The target is a tetratricopeptide repeat protein from an Atribacteria bacterium, part of a family of helical repeats that often serve as docking surfaces for other proteins.

Target sequence: MKALDLATSSSSPPSGNTGIIIYLNTRIGYIYYEKKKYSQAIKYLEKAEVMSPHYLEAVYYLGLSYDKIGEKEKARKFLSRVIELAPQSEFAQEAEKKLKKFE

The starting design is an 89-residue minibinder built from helices.

Starting design: MSPRERAQAAEIARLLFEAVEDPELSAREIYELAFRAGQSPAMRPDVLRRLEQIMEKVRREGDRDEAREVIRFLAELDPAFAALLPELN

Modelled complex:
């Protein structure tokens, strides 16, 4: 499942200036993630996560980025949060697949 | 504009500036970010319209110099972006 497909299946983006800042940090982080620049991705995704700990896209890619740099416990933390927050979401389905591989 | 709203607009501009200056980001990626930033409630409707026109040209032509023109355009219309003009050159 592509990240674009995950984003297009989401509800409307957050509103207001705060929501735009969360969105921009998340999208920039996602772009760096796709370019395999995981440490840079983490810096932007963490800014989004701090501002909105329940913004699924940011939390999901933050978890994936930590996994890519070998921070397995942080990856597990954030991927588990995706499942807890939105168990019926496509993000949660993908997070479960990733967590099974951590065993 | 309140101090909070000014800070938020400055942060949005800063994120766009960082994206425009990164050679790893494509013109389409920059266009997407700029288009969403232009929907900020702090932006005036005429700024949004002009941003869309400029970003359509950037999207079509893919020129990073055109992306810098978007930031210059924003700085002329919204004071929050003006602090970035010296950094574009």
């Amino acid at each position: 499942m592509k990240a674009l497909d995950l984003a297009t299946s989401s509800s409307s983006p957050p509103s207001g200036n705060t929501g735009i800042i969360i969105y921009l940090n998340t999208r920039i982080g996602y772009i760096y993630y796709e370019k395999k620049k995981y440490s840079q991705a983490i810096k932007y995704l963490e800014k989004a996560e701090v501002m909105s700990p329940h913004y699924l896209e940011a939390v999901y890619y933050l978890g994936l980025s930590y996994d890519k740099i070998g921070e397995k416990e942080k990856a597990r933390k954030f991927l588990s949060r995706v499942i807890e927050l939105a168990p019926q979401s496509e993000f949660a389905q993908e997070a479960e697949k990733k967590l099974k591989k951590f065993e | 504009m309140s101090p909070r709203e000014r800070a938020q607009a400055a942060e949005i501009a800063r994120l766009l500036f960082e994206a425009v200056e990164d050679p790893e980001l494509s013109a389409r990626e920059i266009y997407e970010l700029a288009f969403r930033a232009g929907q900020s409630p702090a932006m005036r409707p005429d700024v949004l319209r002009r941003l869309e026109q400029i970003m359509e040209k950037v999207r079509r032509e893919g020129d990073r110099d055109e992306a810098r023109e978007v930031i210059r355009f924003l700085a002329e219309l919204d004071p929050a972006f003006a602090a970035l003009l010296p950094e574009l050159n």

It sits on the target mainly through its first two helices and the loop between them. On helix 1, binder Ile12 and Leu15 pack among target residues including Ile20, Ile21 and Leu24, while Gln8 hydrogen-bonds to target Thr18 and Glu18 to target Tyr44. In the loop, Asp22 and Leu25 meet target Tyr32, and Glu24 lies by target Lys35 and Lys37. On helix 2, Leu33 packs on target Leu24 and Ile28, flanked by Glu29 and Glu32, which pair with target Lys35 and Arg27. All structures and binding outcomes here are computed estimates, and no experiment has tested them.

## Trial 1: Q8T + L33M

Problem: What happens when Gln8 on helix 1 becomes threonine and Leu33 on helix 2 becomes methionine?

Solution: Q8T + L33M is predicted to bind far worse, so the starting design remains the current lead. Gln8 packs on target Asn17 and Ile21 and hydrogen-bonds to target Thr18; Thr8 keeps the packing but loses the hydrogen bond, perhaps because its side chain is shorter. Met33 still packs on target Leu24 and Ile28 and adds Arg27. Elsewhere, the salt bridge from Glu29 to target Lys35 disappears. The two mutations can't be separated.

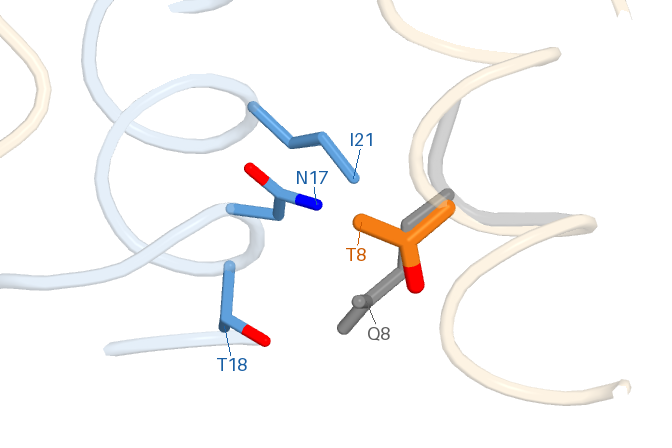
Q8T beside target Asn17, Thr18 and Ile21, with the old side chain in gray, the new one in orange and target residues in blue. In every panel, a dashed line is a polar contact in that particular model; the text counts only contacts that most of the models share.

## Trial 2: E11F + P41H

Problem: Can helix 1 take phenylalanine at Glu11 while Pro41, at the start of helix 3, becomes histidine?

Solution: This pair is a far poorer predicted binder, and the current lead stands. Glu11 packs on target Ile21, and Pro41 makes only marginal contact with target Gly16. With both mutations the model no longer places the binder reliably, so there are no new contacts to interpret. Phe11's bulk may be hard to fit, but P41H could share the blame.

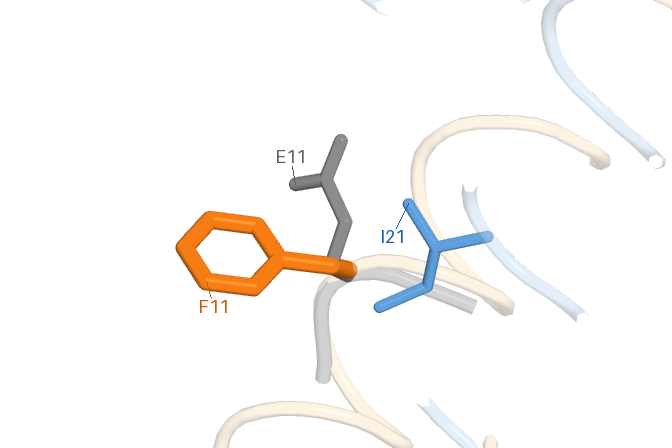
E11F beside target Ile21.

## Trial 3: E18S + D22E

Problem: How does the design respond to serine at Glu18, near the end of helix 1, and glutamate at Asp22 in the loop that follows?

Solution: E18S + D22E is predicted to bind worse and is not carried forward. Glu18 hydrogen-bonds to target Tyr44; Ser18 loses that bond and keeps only a faint touch, plausibly because it is smaller. Glu22 preserves both the hydrogen bond and the packing that Asp22 has with target Tyr32. The visible loss is therefore at position 18, though the pair was only tested together.

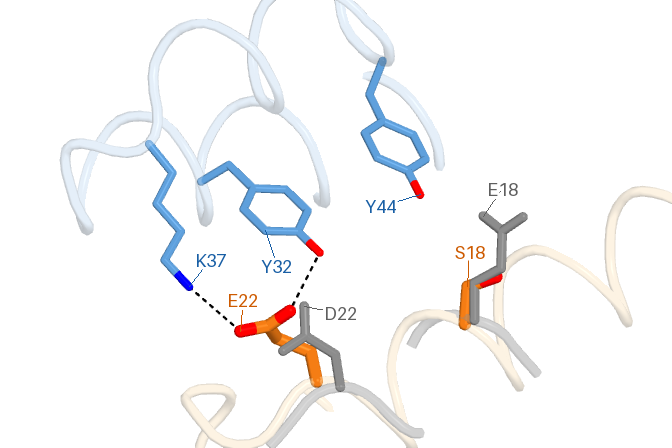
E18S and D22E near target Tyr32, Lys37 and Tyr44.

## Trial 4: D22V + L33M

Problem: What if loop residue Asp22 becomes valine, with methionine at Leu33 on helix 2?

Solution: The double mutant is a poorer predicted binder, leaving the current lead in place. Val22 still packs on target Tyr32 but, having no polar side-chain group, can't keep Asp22's hydrogen bond. Met33 holds target Leu24 and gains Arg27 but gives up Ile28. The contacts around target Lys35 also change: Glu24's backbone hydrogen bond and Glu29's salt bridge are both lost.

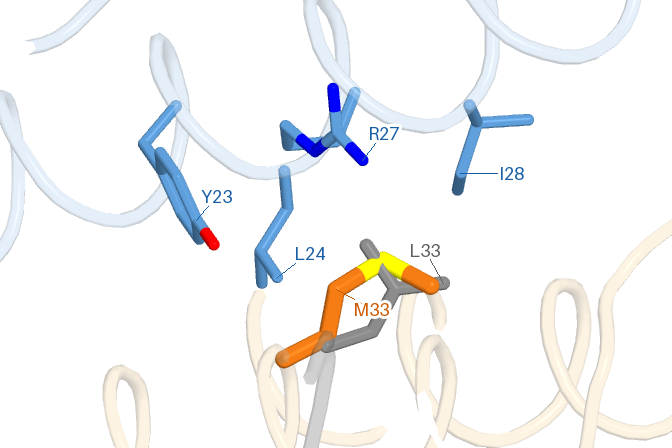
L33M beside target Tyr23, Leu24, Arg27 and Ile28.

## Trial 5: R36Q + D46E

Problem: Does it matter if Arg36 on helix 2 becomes glutamine and Asp46 on helix 3 becomes glutamate?

Solution: Hardly: predicted binding is about the same, and the current lead is kept. Arg36 packs on target Tyr23, and so does Gln36. Position 46 has no lasting target contact before or after. The positive charge at 36 therefore seems dispensable, at least alongside D46E.

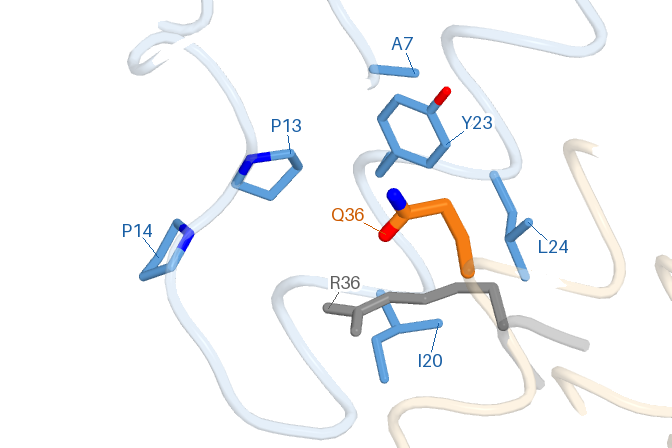
R36Q near target Ala7, Pro13, Pro14, Ile20, Tyr23 and Leu24.

## Trial 6: E32D + L33G

Problem: Can two neighbors on helix 2 shrink together, Glu32 to aspartate and Leu33 to glycine?

Solution: E32D + L33G is predicted to bind far worse, so the current lead doesn't change. Glu32 hydrogen-bonds to target Tyr23 and forms a salt bridge with target Arg27, while Leu33 packs on target Leu24 and Ile28. The variant has no dependable modeled pose. Glycine removes Leu33's whole greasy side chain, a likely contributor, but E32D's share is unknown.

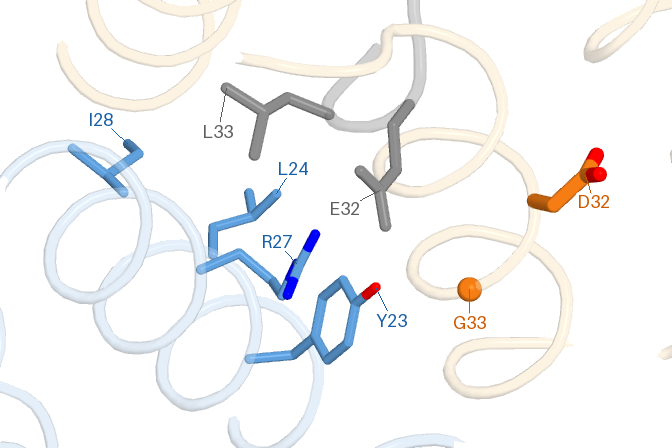
E32D and L33G, with the variant laid onto the earlier design's pose, near target Tyr23, Leu24, Arg27 and Ile28.

## Trial 7: L33W + Q39L

Problem: What does a much larger side chain do at Leu33, with leucine replacing Gln39 near the end of helix 2?

Solution: Predicted binding is far worse, and the current lead holds. Trp33 reaches more of the target than Leu33 did, packing on Tyr23, Leu24, Arg27 and Ile31, but it loses Ile28 and the binder shifts. Asp22's hydrogen bond to target Tyr32 and Glu24's backbone bond to target Lys35 are lost along the way. Tryptophan may simply be too big here, though Q39L also drops a slight touch on target Ile20.

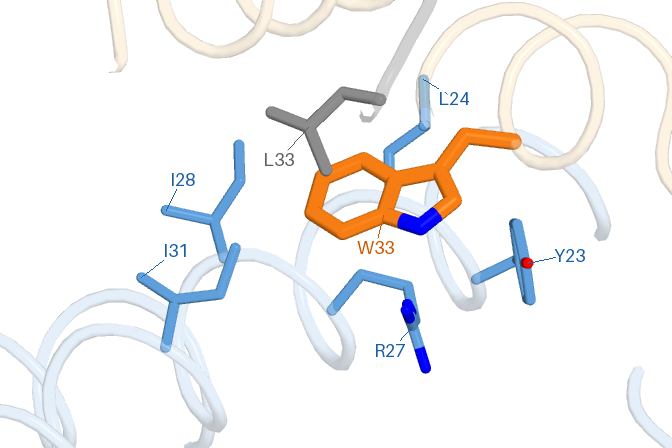
L33W, with the old binder laid onto the new pose, near target Tyr23, Leu24, Arg27, Ile28 and Ile31.

## Trial 8: E24A + F73R

Problem: What follows from trimming loop residue Glu24 to alanine while Phe73 on helix 4 becomes arginine?

Solution: E24A + F73R is predicted to bind better and becomes the current lead. Ala24 loses the packing on target Lys37 but keeps the hydrogen bond to target Lys35, which comes from the binder's backbone and so doesn't need the glutamate side chain. Position 73 has no steady target contact either way. The contacts don't explain the gain, nor which mutation brings it.

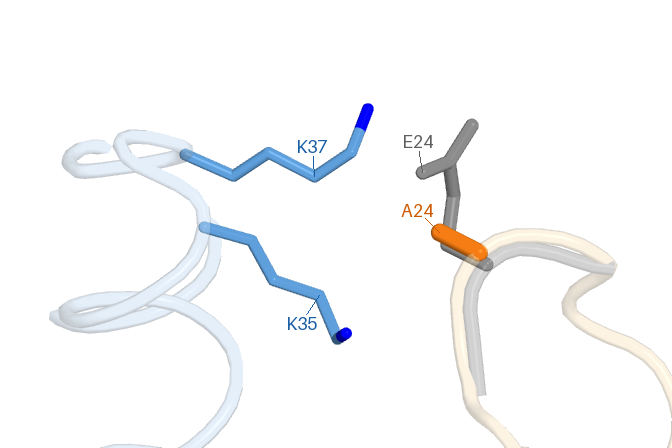
E24A beside target Lys35 and Lys37.

## Trial 9: I12Q + D22M

Problem: Can Ile12 in the middle of helix 1 become glutamine, with methionine at Asp22 in the loop?

Solution: This is a far poorer predicted binder, and the E24A + F73R design stays in the lead. Ile12 packs on target Asn17, Ile20, Ile21 and Leu24, while Asp22 hydrogen-bonds to and packs on target Tyr32. The variant yields no trustworthy placement. A polar glutamine probably suits that largely greasy pocket badly, but D22M may also contribute.

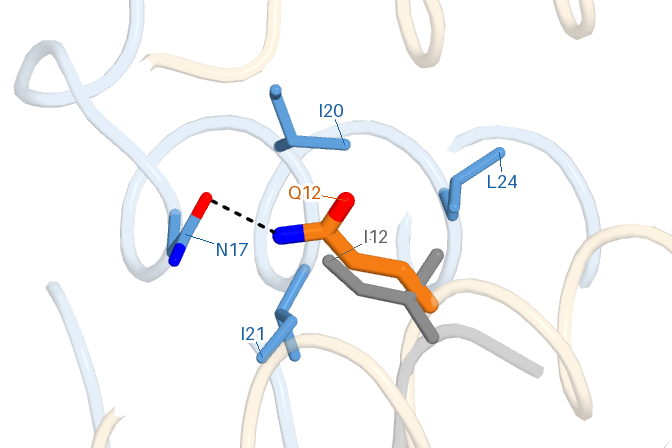
I12Q near target Asn17, Ile20, Ile21 and Leu24.

## Trial 10: E11D + E29D

Problem: Do Glu11 on helix 1 and Glu29 on helix 2 tolerate aspartate, which keeps the charge on a shorter side chain?

Solution: The pair is predicted to bind worse, so the current lead remains. Asp11 still packs on target Ile21 but loses a salt bridge with target Lys47, perhaps for want of reach. Asp29 keeps both its packing on target Ile31 and its salt bridge with target Lys35. A new hydrogen bond from Asp22 to target Gln40 doesn't rescue the prediction.

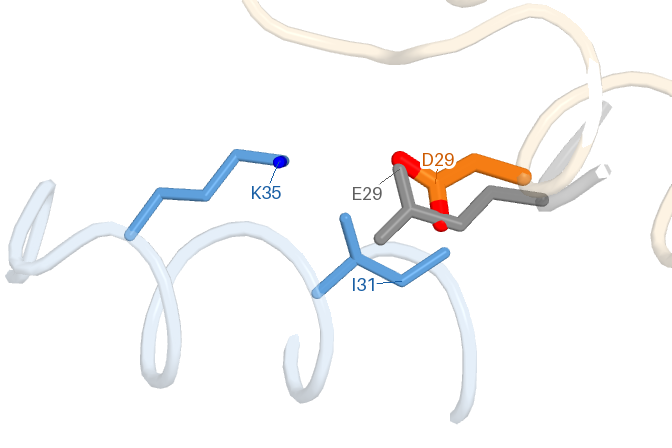
E29D beside target Ile31 and Lys35.

## Trial 11: Q8M + L25R

Problem: What if Gln8 on helix 1 becomes methionine and Leu25 in the loop becomes arginine?

Solution: Q8M + L25R is predicted to bind far worse and is set aside. Gln8 offers packing on target Asn17 and Ile21 plus a hydrogen bond to target Thr18; Leu25 packs on target Ile31 and Tyr32. No reliable pose survives the double change. Placing a charge where leucine met a greasy surface is a plausible cause, as is losing glutamine's polar group.

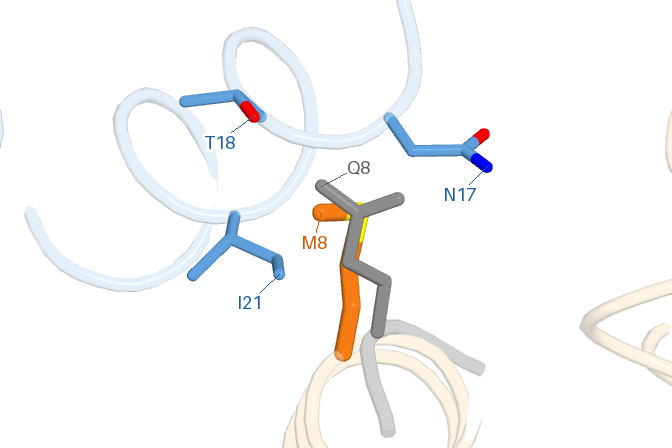
Q8M near target Asn17, Thr18 and Ile21.

## Trial 12: Q8S + E18I

Problem: How does helix 1 fare with serine at Gln8 and isoleucine at Glu18?

Solution: Badly: it is a far poorer predicted binder, and the current lead is unchanged. Ser8 packs only on target Asn17, losing Ile21 and the hydrogen bond to Thr18. Ile18 loses the hydrogen bond to target Tyr44, as expected of a side chain with no polar group. Both ends of the helix give up contacts, so the blame can't be divided.

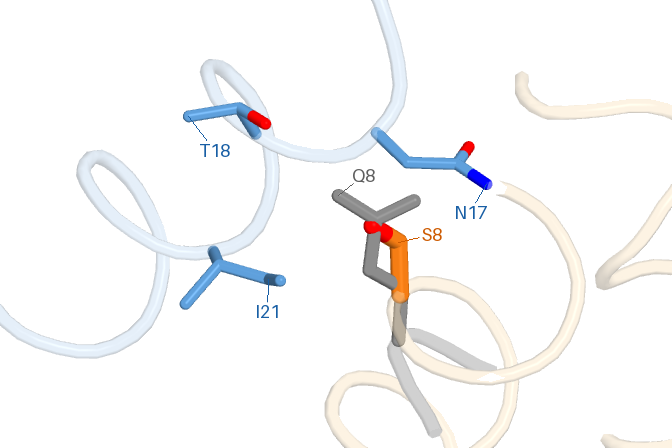
Q8S near target Asn17, Thr18 and Ile21.

## Trial 13: L25F + E52R

Problem: What does phenylalanine do at Leu25 in the loop, with arginine replacing Glu52 on helix 3?

Solution: L25F + E52R is a better predicted binder and becomes the current lead. Phe25 keeps Leu25's packing on target Ile31 and Tyr32 and adds Ile28, in line with a larger, aromatic side chain. On helix 2, Glu32 now packs on target Leu6 and hydrogen-bonds to Tyr23, and Phe35 packs on target Ala7. Position 52 has no steady target contact, yet its part in the gain remains untested.

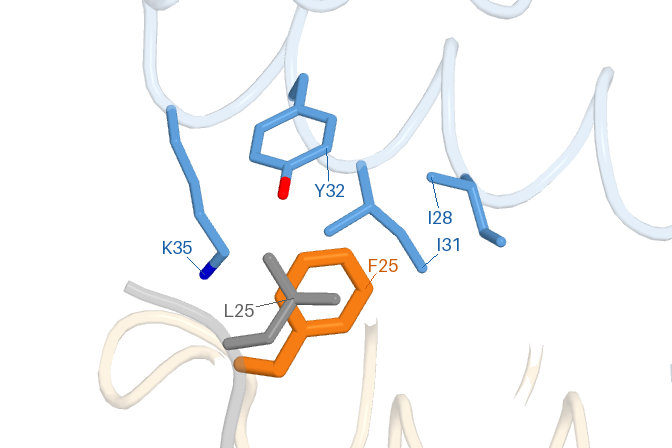
L25F near target Ile28, Ile31, Tyr32 and Lys35.

## Trial 14: E11T + R36H

Problem: Can Glu11 on helix 1 become threonine while Arg36 on helix 2 becomes histidine?

Solution: Predicted binding is essentially unchanged, and the current lead is retained. Thr11 still packs on target Ile21. His36 gives up Arg36's packing on target Ile20 but keeps Tyr23 and gains a hydrogen bond to it. Phe35 loses its contact with target Ala7. These small trades may roughly cancel.

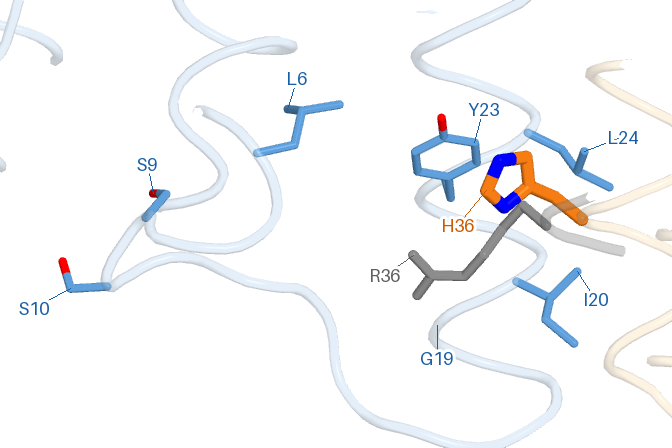
R36H near target Leu6, Ser9, Ser10, Gly19, Ile20, Tyr23 and Leu24.

## Trial 15: Q8N + R28I

Problem: Is asparagine, a shorter relative of glutamine, acceptable at position 8 when Arg28 on helix 2 becomes isoleucine?

Solution: Q8N + R28I is predicted to bind far worse, so the current lead stays put. Asn8 packs on target Asn17 and Ile21 as Gln8 did, but the hydrogen bond to target Thr18 is gone, perhaps because asparagine is shorter. Arg28 only grazed target Lys2, and Ile28 doesn't touch the target steadily. Glu32 and Phe35 also lose their contacts with target Leu6, Tyr23 and Ala7.

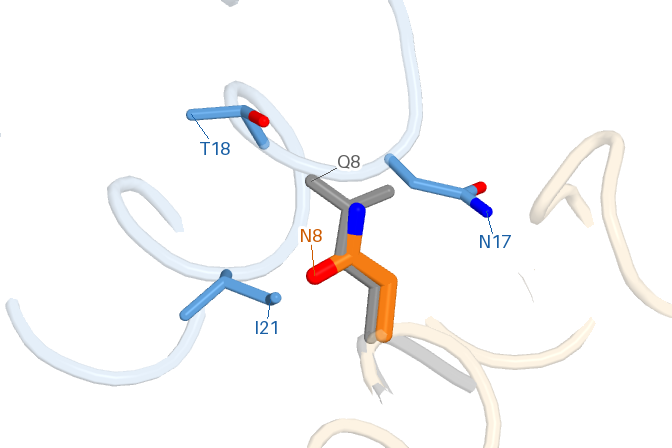
Q8N near target Asn17, Thr18 and Ile21.

## Trial 16: E18V + F25L

Problem: What happens when Glu18 on helix 1 becomes valine and Phe25 in the loop returns to leucine?

Solution: The result is a far poorer predicted binder, and the current lead stands. Val18 can't make Glu18's hydrogen bond to target Tyr44. Leu25 keeps target Ile31 and Tyr32 but loses Ile28, consistent with its smaller size. Helix 2 also loses its packing on target Leu6 and Ala7. Both positions lose something, so neither alone accounts for the drop.

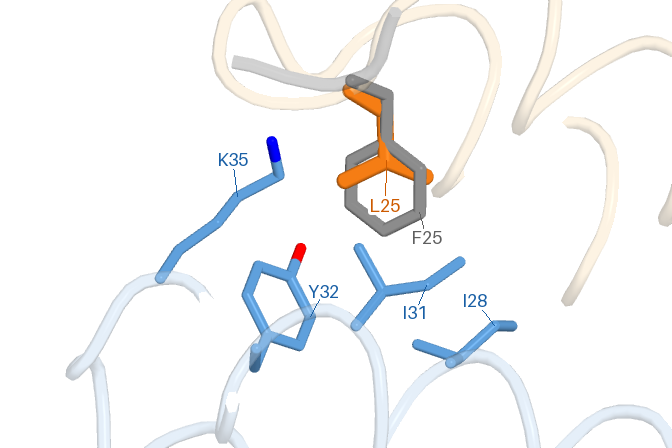
F25L near target Ile28, Ile31, Tyr32 and Lys35.

## What this target wants from a binder

The best design overall is the one from trial 13, carrying E24A, F73R, L25F and E52R. It is predicted to bind far better than the starting design.

Final design: MSPRERAQAAEIARLLFEAVEDPAFSAREIYELAFRAGQSPAMRPDVLRRLRQIMEKVRREGDRDEAREVIRRLAELDPAFAALLPELN

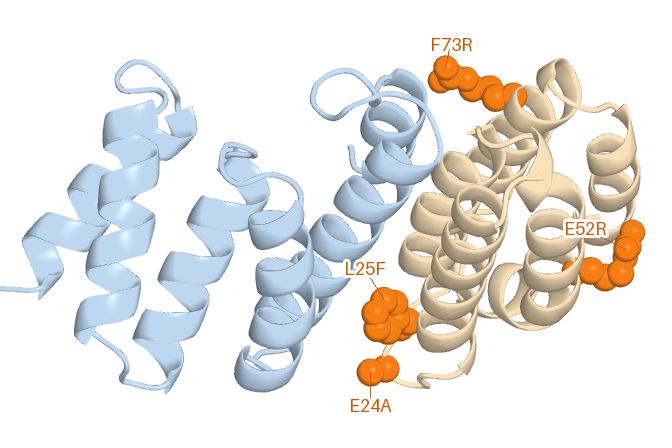
The whole final complex, with the target in pale blue, the binder in pale orange and the side chains that differ from the start as orange spheres.

The predictions favor a greasy center with polar contacts around it. Position 12 appears to want a greasy side chain such as isoleucine against target Ile20, Ile21 and Leu24. Leucine is the best choice seen at position 33; methionine, glycine and tryptophan all came with losses, though always beside another mutation. Position 25 favors phenylalanine over leucine against target Ile28, Ile31 and Tyr32, and arginine there looks risky.

Around that center, glutamine is the safest choice at position 8: threonine, serine, asparagine and methionine all accompanied large predicted losses. Glutamate at 18 is worth keeping for its hydrogen bond to target Tyr44, since serine, isoleucine and valine all lost it. Aspartate at 22 suits target Tyr32, while Glu29 and Glu32 offer negative charge to target Lys35 and Arg27.

Positions 11 and 36 look more forgiving. Threonine at 11 and glutamine or histidine at 36 left predictions about level, although phenylalanine at 11 came with a large loss. At 24, alanine is compatible with better predicted binding because the backbone makes the key contact. The main things to avoid are polar or charged groups in the greasy center, oversized side chains at 33, and swaps that forfeit the hydrogen bonds at 8 and 18. Because the mutations were tested in pairs, each of these lessons is a lead to test singly.